Q: A methionine on the target, carboxymuconolactone decarboxylase from Actinomycetes, sits among several side chains of an 84-residue minibinder. What surrounds it?

Target: MATGTTPVLDAAAEINAVSLSRTDLDPRTLMIARISALVAVDAPVGSYLMHIGPAAEVGLTVDDVEDVLVAVAPIVGTPRLLASARKIAEAFDLAIQIGAEDDIQ

Starting binder: SDDDEEMFAKFSPEMKEFMKKTAKWAVKHADKLGEILKKEPKDLDAAQALILDPSFVFLMVMVKFMGTEEEAKKLKKIHKELFG

Computed backbone of the complex, before any changes:
Amino acid sequence: MATGTTPVLDAAAEINAVSLSRTDLDPRTLMIARISALVAVDAPVGSYLMHIGPAAEVGLTVDDVEDVLVAVAPIVGTPRLLASARKIAEAFDLAIQIGAEDDIQ
Amino acid sequence: SDDDEEMFAKFSPEMKEFMKKTAKWAVKHADKLGEILKKEPKDLDAAQALILDPSFVFLMVMVKFMGTEEEAKKLKKIHKELFG
């Protein structure tokens, strides 16, 4: 049952919707900000994939994401930076793989 | 709902275009995305595992505003399979 069964999911969805409706950031800037936050919290590959995939559809490039890593490096530190770089590279590879497989299928 | 309509009216045309492309991407790749996310190690650090959920919710919100009711239900079903 949706009501009363998923109050935490409902709150998370509402927070996301309100956040999107109240920011004046353009989509490119929004995605750069969100990816920066993912680096800061040491997000898993899947989180990067879910952000990079859609962002690539509106022009976010590998070079853009590399610039984000360079920019946040003094804040997040070298161990997290290097871990994030590997996860982001894997996320880009997965996004390309998904696009190719779904286009063939 | 009236709240969803009020929120939708606040999105800029540029943001609506991004949301539409994001929703299309999420719907187009929903099954493969679900398969990939199921393969994430179950013993991920708890903090890392917690980030996957709101990342998927981000896509669900895009589909809520820009997709069909059936597309939104599909993503909610996948969310349940992944996160309970």

A: That is target Met50, met by binder Leu33 and Leu37 from helix 2 and Ser55, Phe56 and Leu59 from helix 3. Every structure here, like every gain, loss or neutral effect, is a computed estimate, not a measurement. Each round compares a variant with the incumbent, the best binder so far.

Q: What does Phe56Glu do in helix 3?

A: It is predicted to be very harmful. The phenyl ring rests against target Met50, whereas glutamate only grazes Met50 and Ser47. A charged group probably makes a poor cover for that greasy side chain.

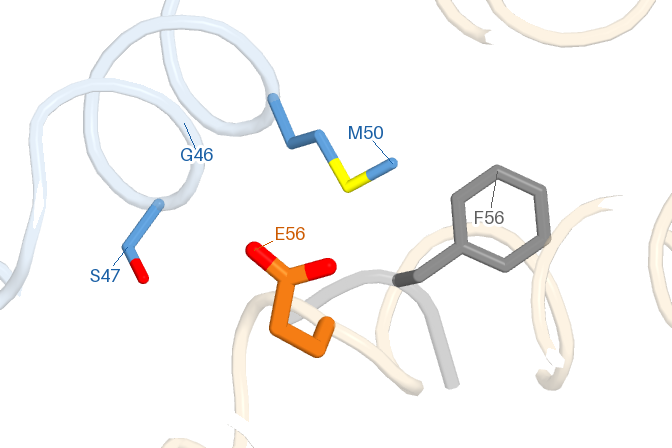
Phe56Glu near target Gly46, Ser47 and Met50, with the old side chain gray, the new one orange and target residues blue. Each close-up shows one of several predicted models, with close polar atoms joined by dashes; only those that persist from model to model count as bonds in the text.

Q: How about Phe18Gln in helix 2 with Leu52Val in helix 3?

A: This pair is also predicted to be very harmful. Position 18 keeps target Pro27 and Val58 but loses Met31, while position 52 keeps Pro44 but loses Gly46. Both swaps remove nonpolar surface, so either could be responsible.

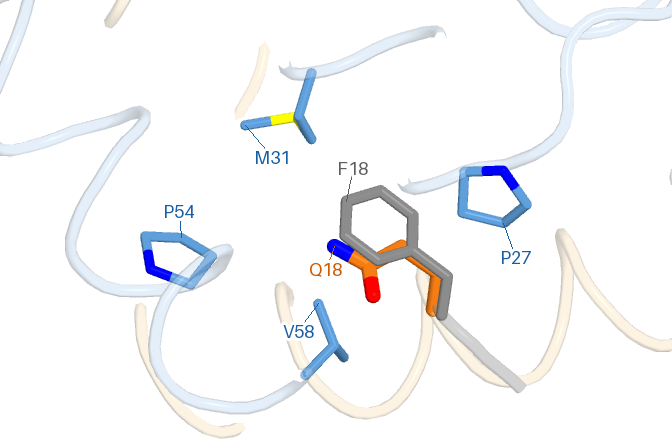
Phe18Gln beside target Pro27, Met31, Pro54 and Val58.

Q: And Lys21Glu in helix 2 with Phe56Lys?

A: The predicted effect is severely harmful. The variant cannot be placed reliably, so its contacts are unknown. Lys21 only skims target Glu57 and Val58, which makes losing the ring against Met50 the likelier cause, though neither swap is isolated.

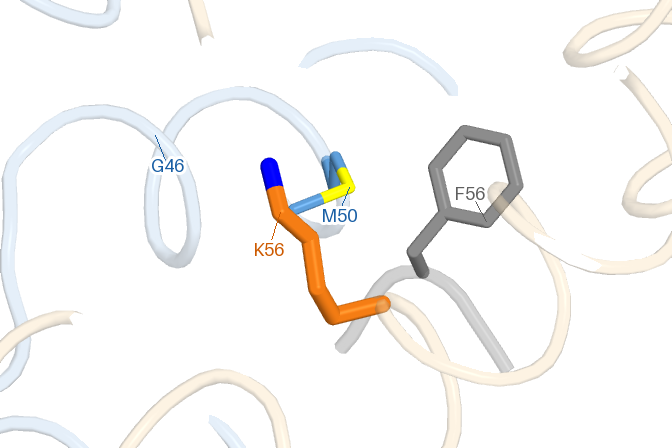
Phe56Lys, overlaid on the incumbent's pose, near target Gly46 and Met50.

Q: What about Lys32Arg in helix 2 and Lys76Tyr in helix 4?

A: Together they are predicted to be harmless, about level with the incumbent, which stays. Arginine preserves the contact with target Ile98 and the salt bridge to Glu101, and tyrosine lies against target Leu9 as lysine does.

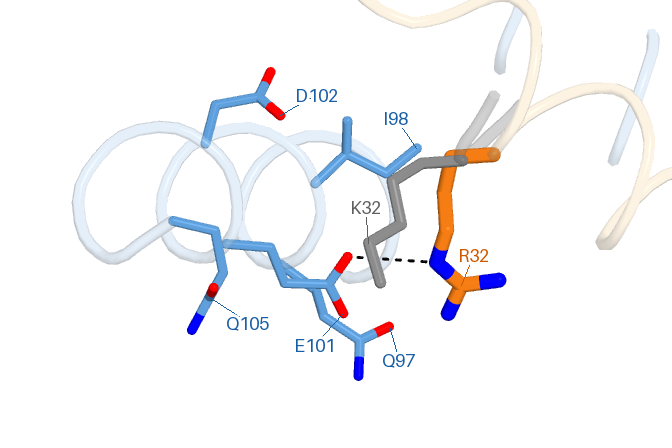
Lys32Arg near target Ile98, Glu101 and Asp102.

Q: What comes of Phe18Lys with Gln48Arg in helix 3?

A: They are predicted to be very harmful, leaving no trustworthy pose. In the incumbent, Phe18 covers target Pro27, Met31 and Val58, and Gln48 hydrogen-bonds to the backbone of target Asp42. A charge may suit Phe18's nonpolar patch badly, but the arginine could contribute too.

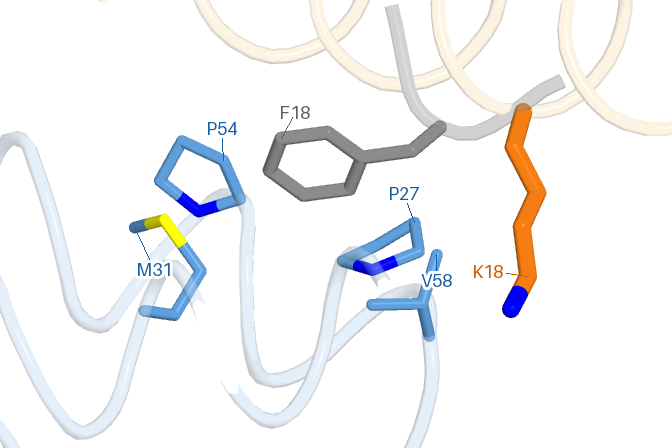
Phe18Lys, overlaid on the incumbent's pose, near target Pro27, Met31, Pro54 and Val58.

Q: And Leu33Ser alone?

A: That swap is predicted to be strongly harmful. Leucine nestles against target Leu49 and Met50, while serine merely brushes Leu49 and Ile98. It is probably too small and polar to fill the space.

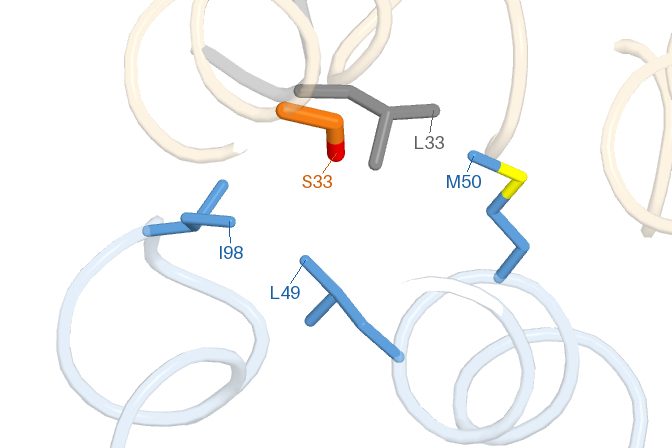
Leu33Ser among target Leu49, Met50 and Ile98.

Q: What about Leu33Ile with Met62Asn in helix 3?

A: The pair is predicted to be helpful, and both swaps enter the incumbent. Isoleucine keeps target Met50 but gives up Leu49, while binder Trp25 gains contact with both. Asn62 largely loses methionine's contact with target Leu20. Repacking around Met50 may explain the gain, but neither swap can take sole credit.

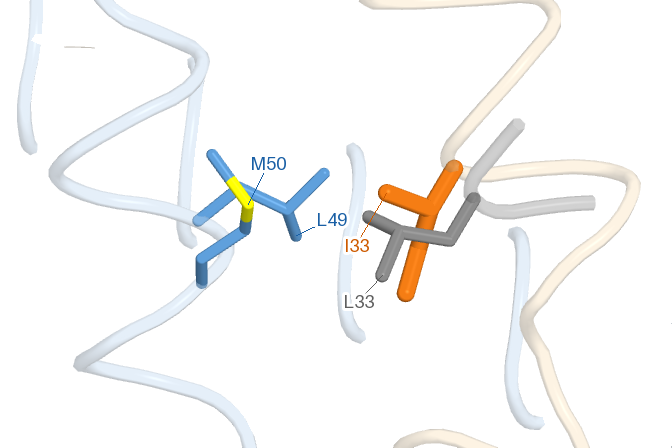
Leu33Ile beside target Leu49 and Met50.

Q: How do Ile51Thr and Leu52Phe fare in helix 3?

A: They are predicted to be harmful. Threonine trades target Val41 and Pro44 for Leu38 and adds a hydrogen bond to Ser47, while binder Ser55 loses its own. Phe52 keeps target Gly46 but also leaves Pro44. The new bond apparently cannot repay these losses.

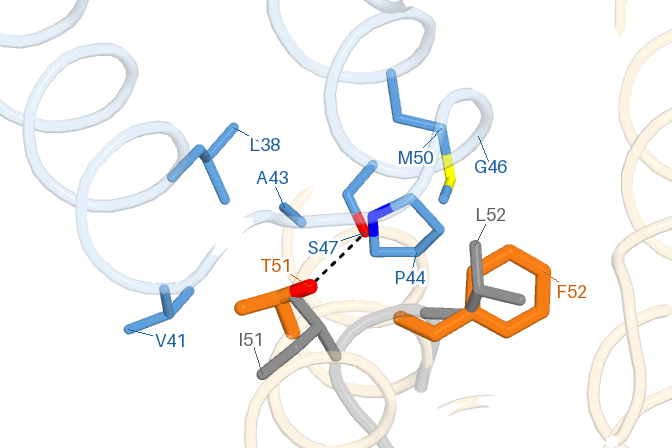
Ile51Thr and Leu52Phe near target Leu38, Val41, Pro44, Gly46 and Ser47.

Q: And Val61Tyr, further along that helix?

A: It is predicted to be very harmful. Valine fits against target Ala13, Asn16 and Ala17, but tyrosine retains only Ala17, and several contacts elsewhere disappear. The ring is probably too bulky for such closely set helices.

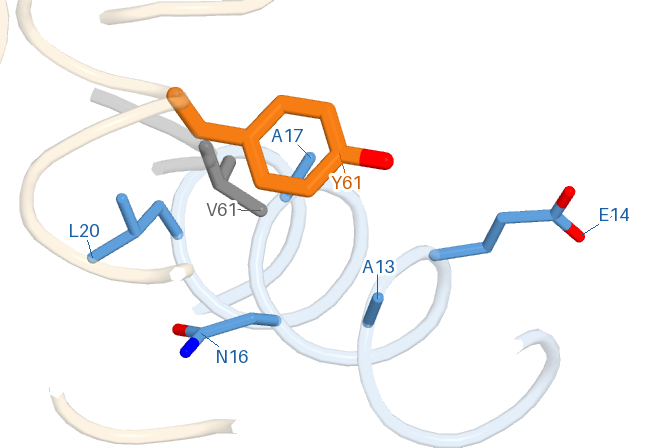
Val61Tyr facing target Ala13, Asn16 and Ala17.

Q: What happens with Lys21Arg and Gln48Trp?

A: The prediction is that they are harmful. Arginine maintains position 21's contact with target Glu57, but tryptophan forfeits glutamine's hydrogen bonds to target Asp42 and finds no stable partner. That suggests position 48 as the cause, without proving it.

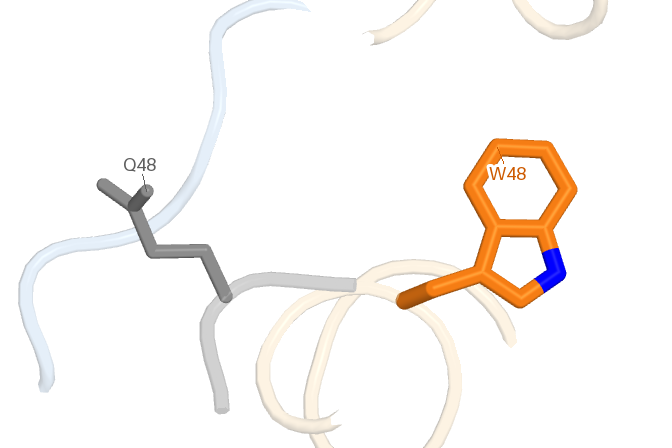
Gln48Trp, with the old binder overlaid on the new pose and no target residue close enough to draw.

Q: What about Lys28Tyr in helix 2?

A: This swap is predicted to be harmful. Tyrosine reaches target Ile98 and hydrogen-bonds to Asp102, but lysine's salt bridge to Asp103 goes, as does binder His29's bond to Asp102. This acidic stretch of the target seems to prefer a positive charge here.

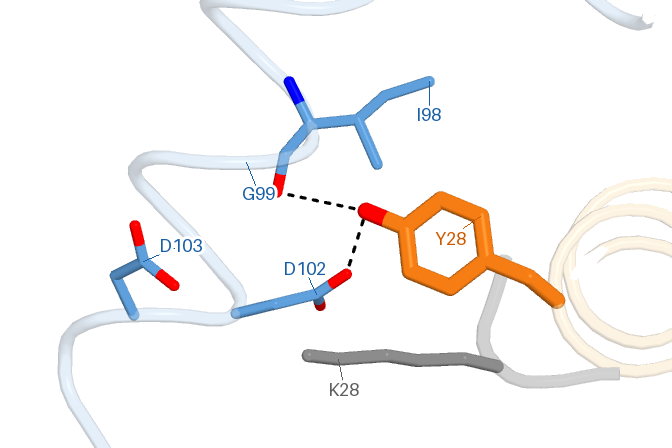
Lys28Tyr near target Ile98, Asp102 and Asp103.

Q: And Leu37Tyr?

A: A harmful effect is predicted. Tyrosine adds a hydrogen bond to the backbone of target Gly46 but loses Met50. Binder Ile33 also leaves Met50, and binder Ile36 leaves target Leu49 and Leu94, suggesting that the larger ring disturbs the nonpolar cluster.

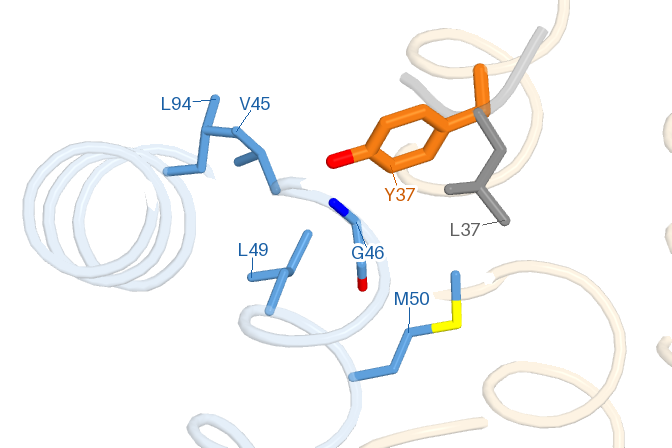
Leu37Tyr among target Gly46, Leu49, Met50 and Leu94.

Q: How does the loop swap Glu40Val do alongside Ser55Ile?

A: The combination is predicted to be harmful. Valine loses glutamate's hydrogen bond to the backbone of target Gly46. Isoleucine keeps target Ser47 and Met50 and adds His51, but cannot make serine's bond to Ser47, and binder Ile51's backbone bond there goes too. The missing polar links plausibly outweigh the extra packing.

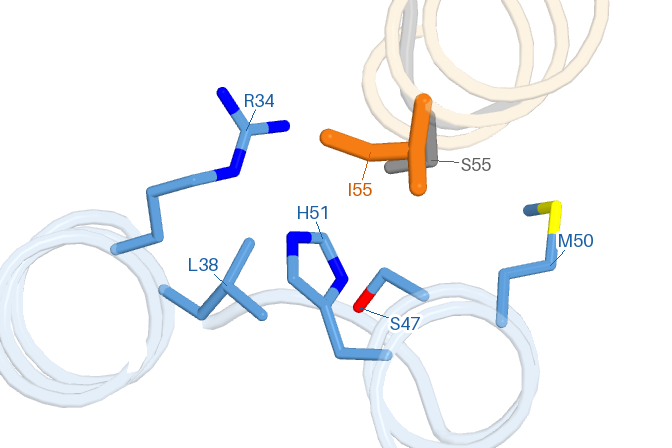
Ser55Ile near target Ser47, Met50 and His51.

Q: What does Lys32Met do?

A: It is predicted to be harmless, essentially neutral, and is not kept. Methionine still lies along target Ile98 and Glu101 without the salt bridge, so a long side chain may matter more here than its charge.

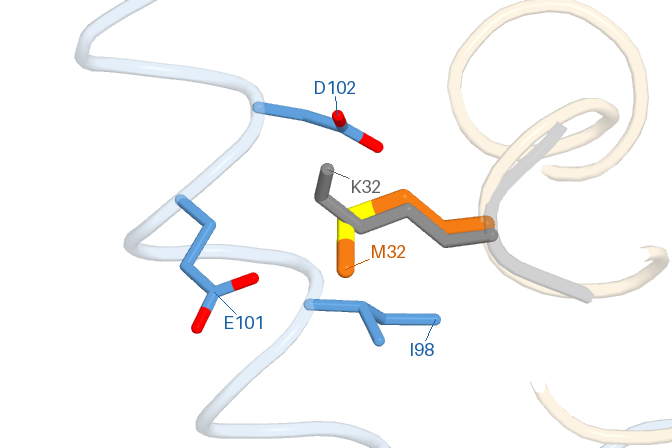
Lys32Met beside target Ile98, Glu101 and Asp102.

Q: And Pro54Asn in the binder's helix 3?

A: This one is predicted to be helpful and joins the incumbent. Both residues only graze target Asn16, and binder Gln48 loses one hydrogen bond to target Asp42, so the contacts do not explain the gain. Replacing proline might ease the helix backbone, but that is conjecture.

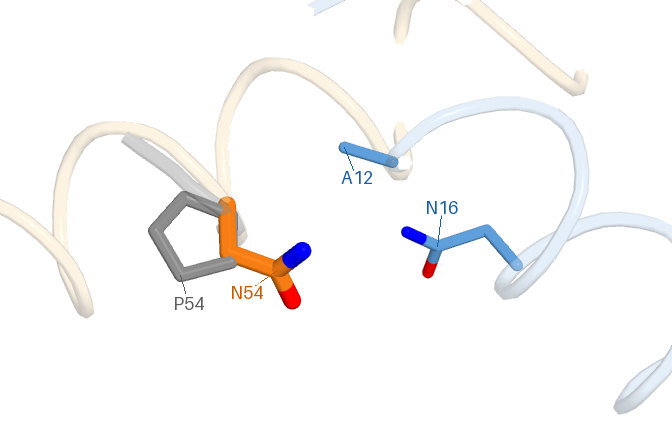
Pro54Asn near target Ala12 and Asn16.

Q: What about Ser55Met with Leu59Trp?

A: They are predicted to be harmful. Methionine adds target Leu38 and His51 but sacrifices the hydrogen bond to Ser47. Tryptophan stays on target Met50 and bonds to its backbone, while binder Lys28 loses its salt bridge. The combined bulk may shift the fit.

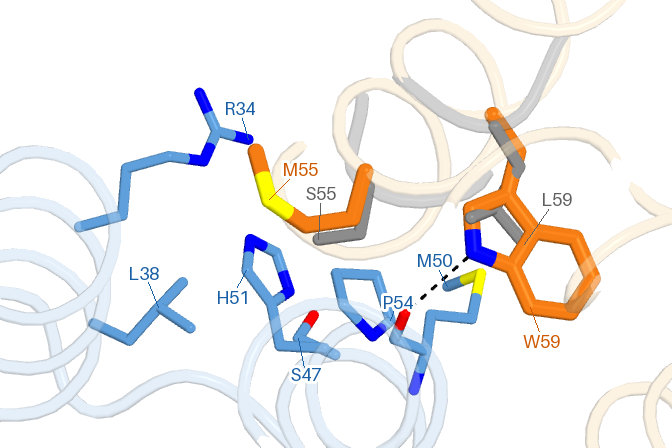
Ser55Met and Leu59Trp near target Leu38, Ser47, Met50 and His51.

Q: And Val57Ile in helix 3?

A: The swap is predicted to be harmless, with no real change, so the incumbent stands. Isoleucine keeps target Ala12 and Ala13 and adds Leu9, suggesting room for an extra carbon but little reward.

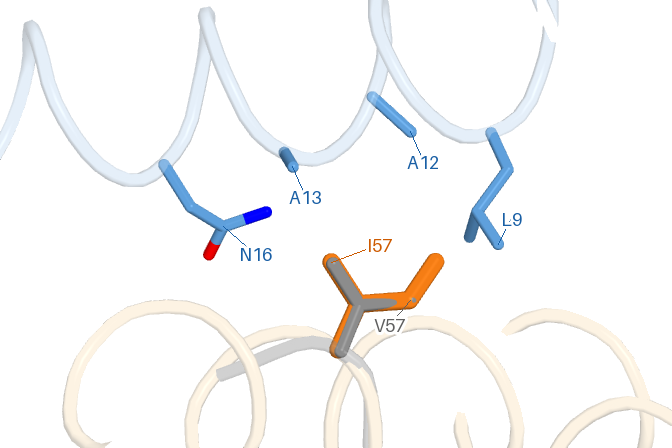
Val57Ile facing target Leu9, Ala12, Ala13 and Asn16.

Q: Which design comes out best overall?

A: The one carrying Leu33Ile, Pro54Asn and Met62Asn, which is predicted to improve on the start.

Its sequence: SDDDEEMFAKFSPEMKEFMKKTAKWAVKHADKIGEILKKEPKDLDAAQALILDNSFVFLMVNVKFMGTEEEAKKLKKIHKELFG

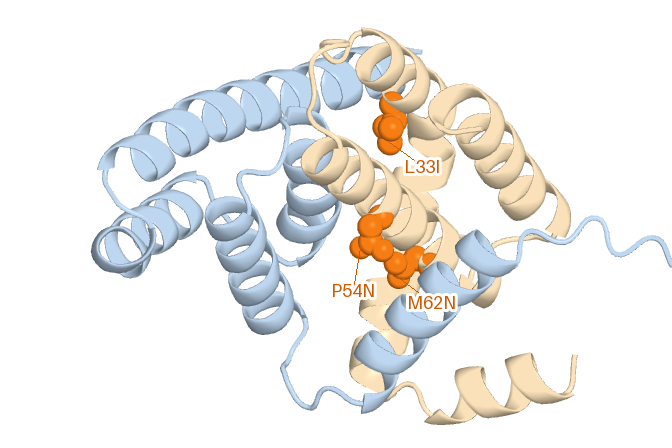
The final complex, with the target pale blue, the binder pale orange and the Leu33Ile, Pro54Asn and Met62Asn side chains as orange spheres.

Q: What does this target want from a binder?

A: The predictions favor a nonpolar collar around target Met50, with phenylalanine at binder position 56, isoleucine or leucine at 33 and leucine at 37. They also favor a compact valine at 61 against target Ala13 and Ala17, lysine at 28 facing target Asp103, and asparagine over proline at 54.

Paired swaps suggest, less firmly, keeping binder Phe18, Ile51, Leu52 and Leu59 for packing, and Glu40, Gln48 and Ser55 for hydrogen bonds to target Gly46, Asp42 and Ser47, respectively. Binder positions 32, 57 and 76 tolerate the replacements tried. The predictions disfavor charged or small polar residues in the collar, tyrosine at 37 or 61, and new hydrogen bonds bought at the cost of established packing.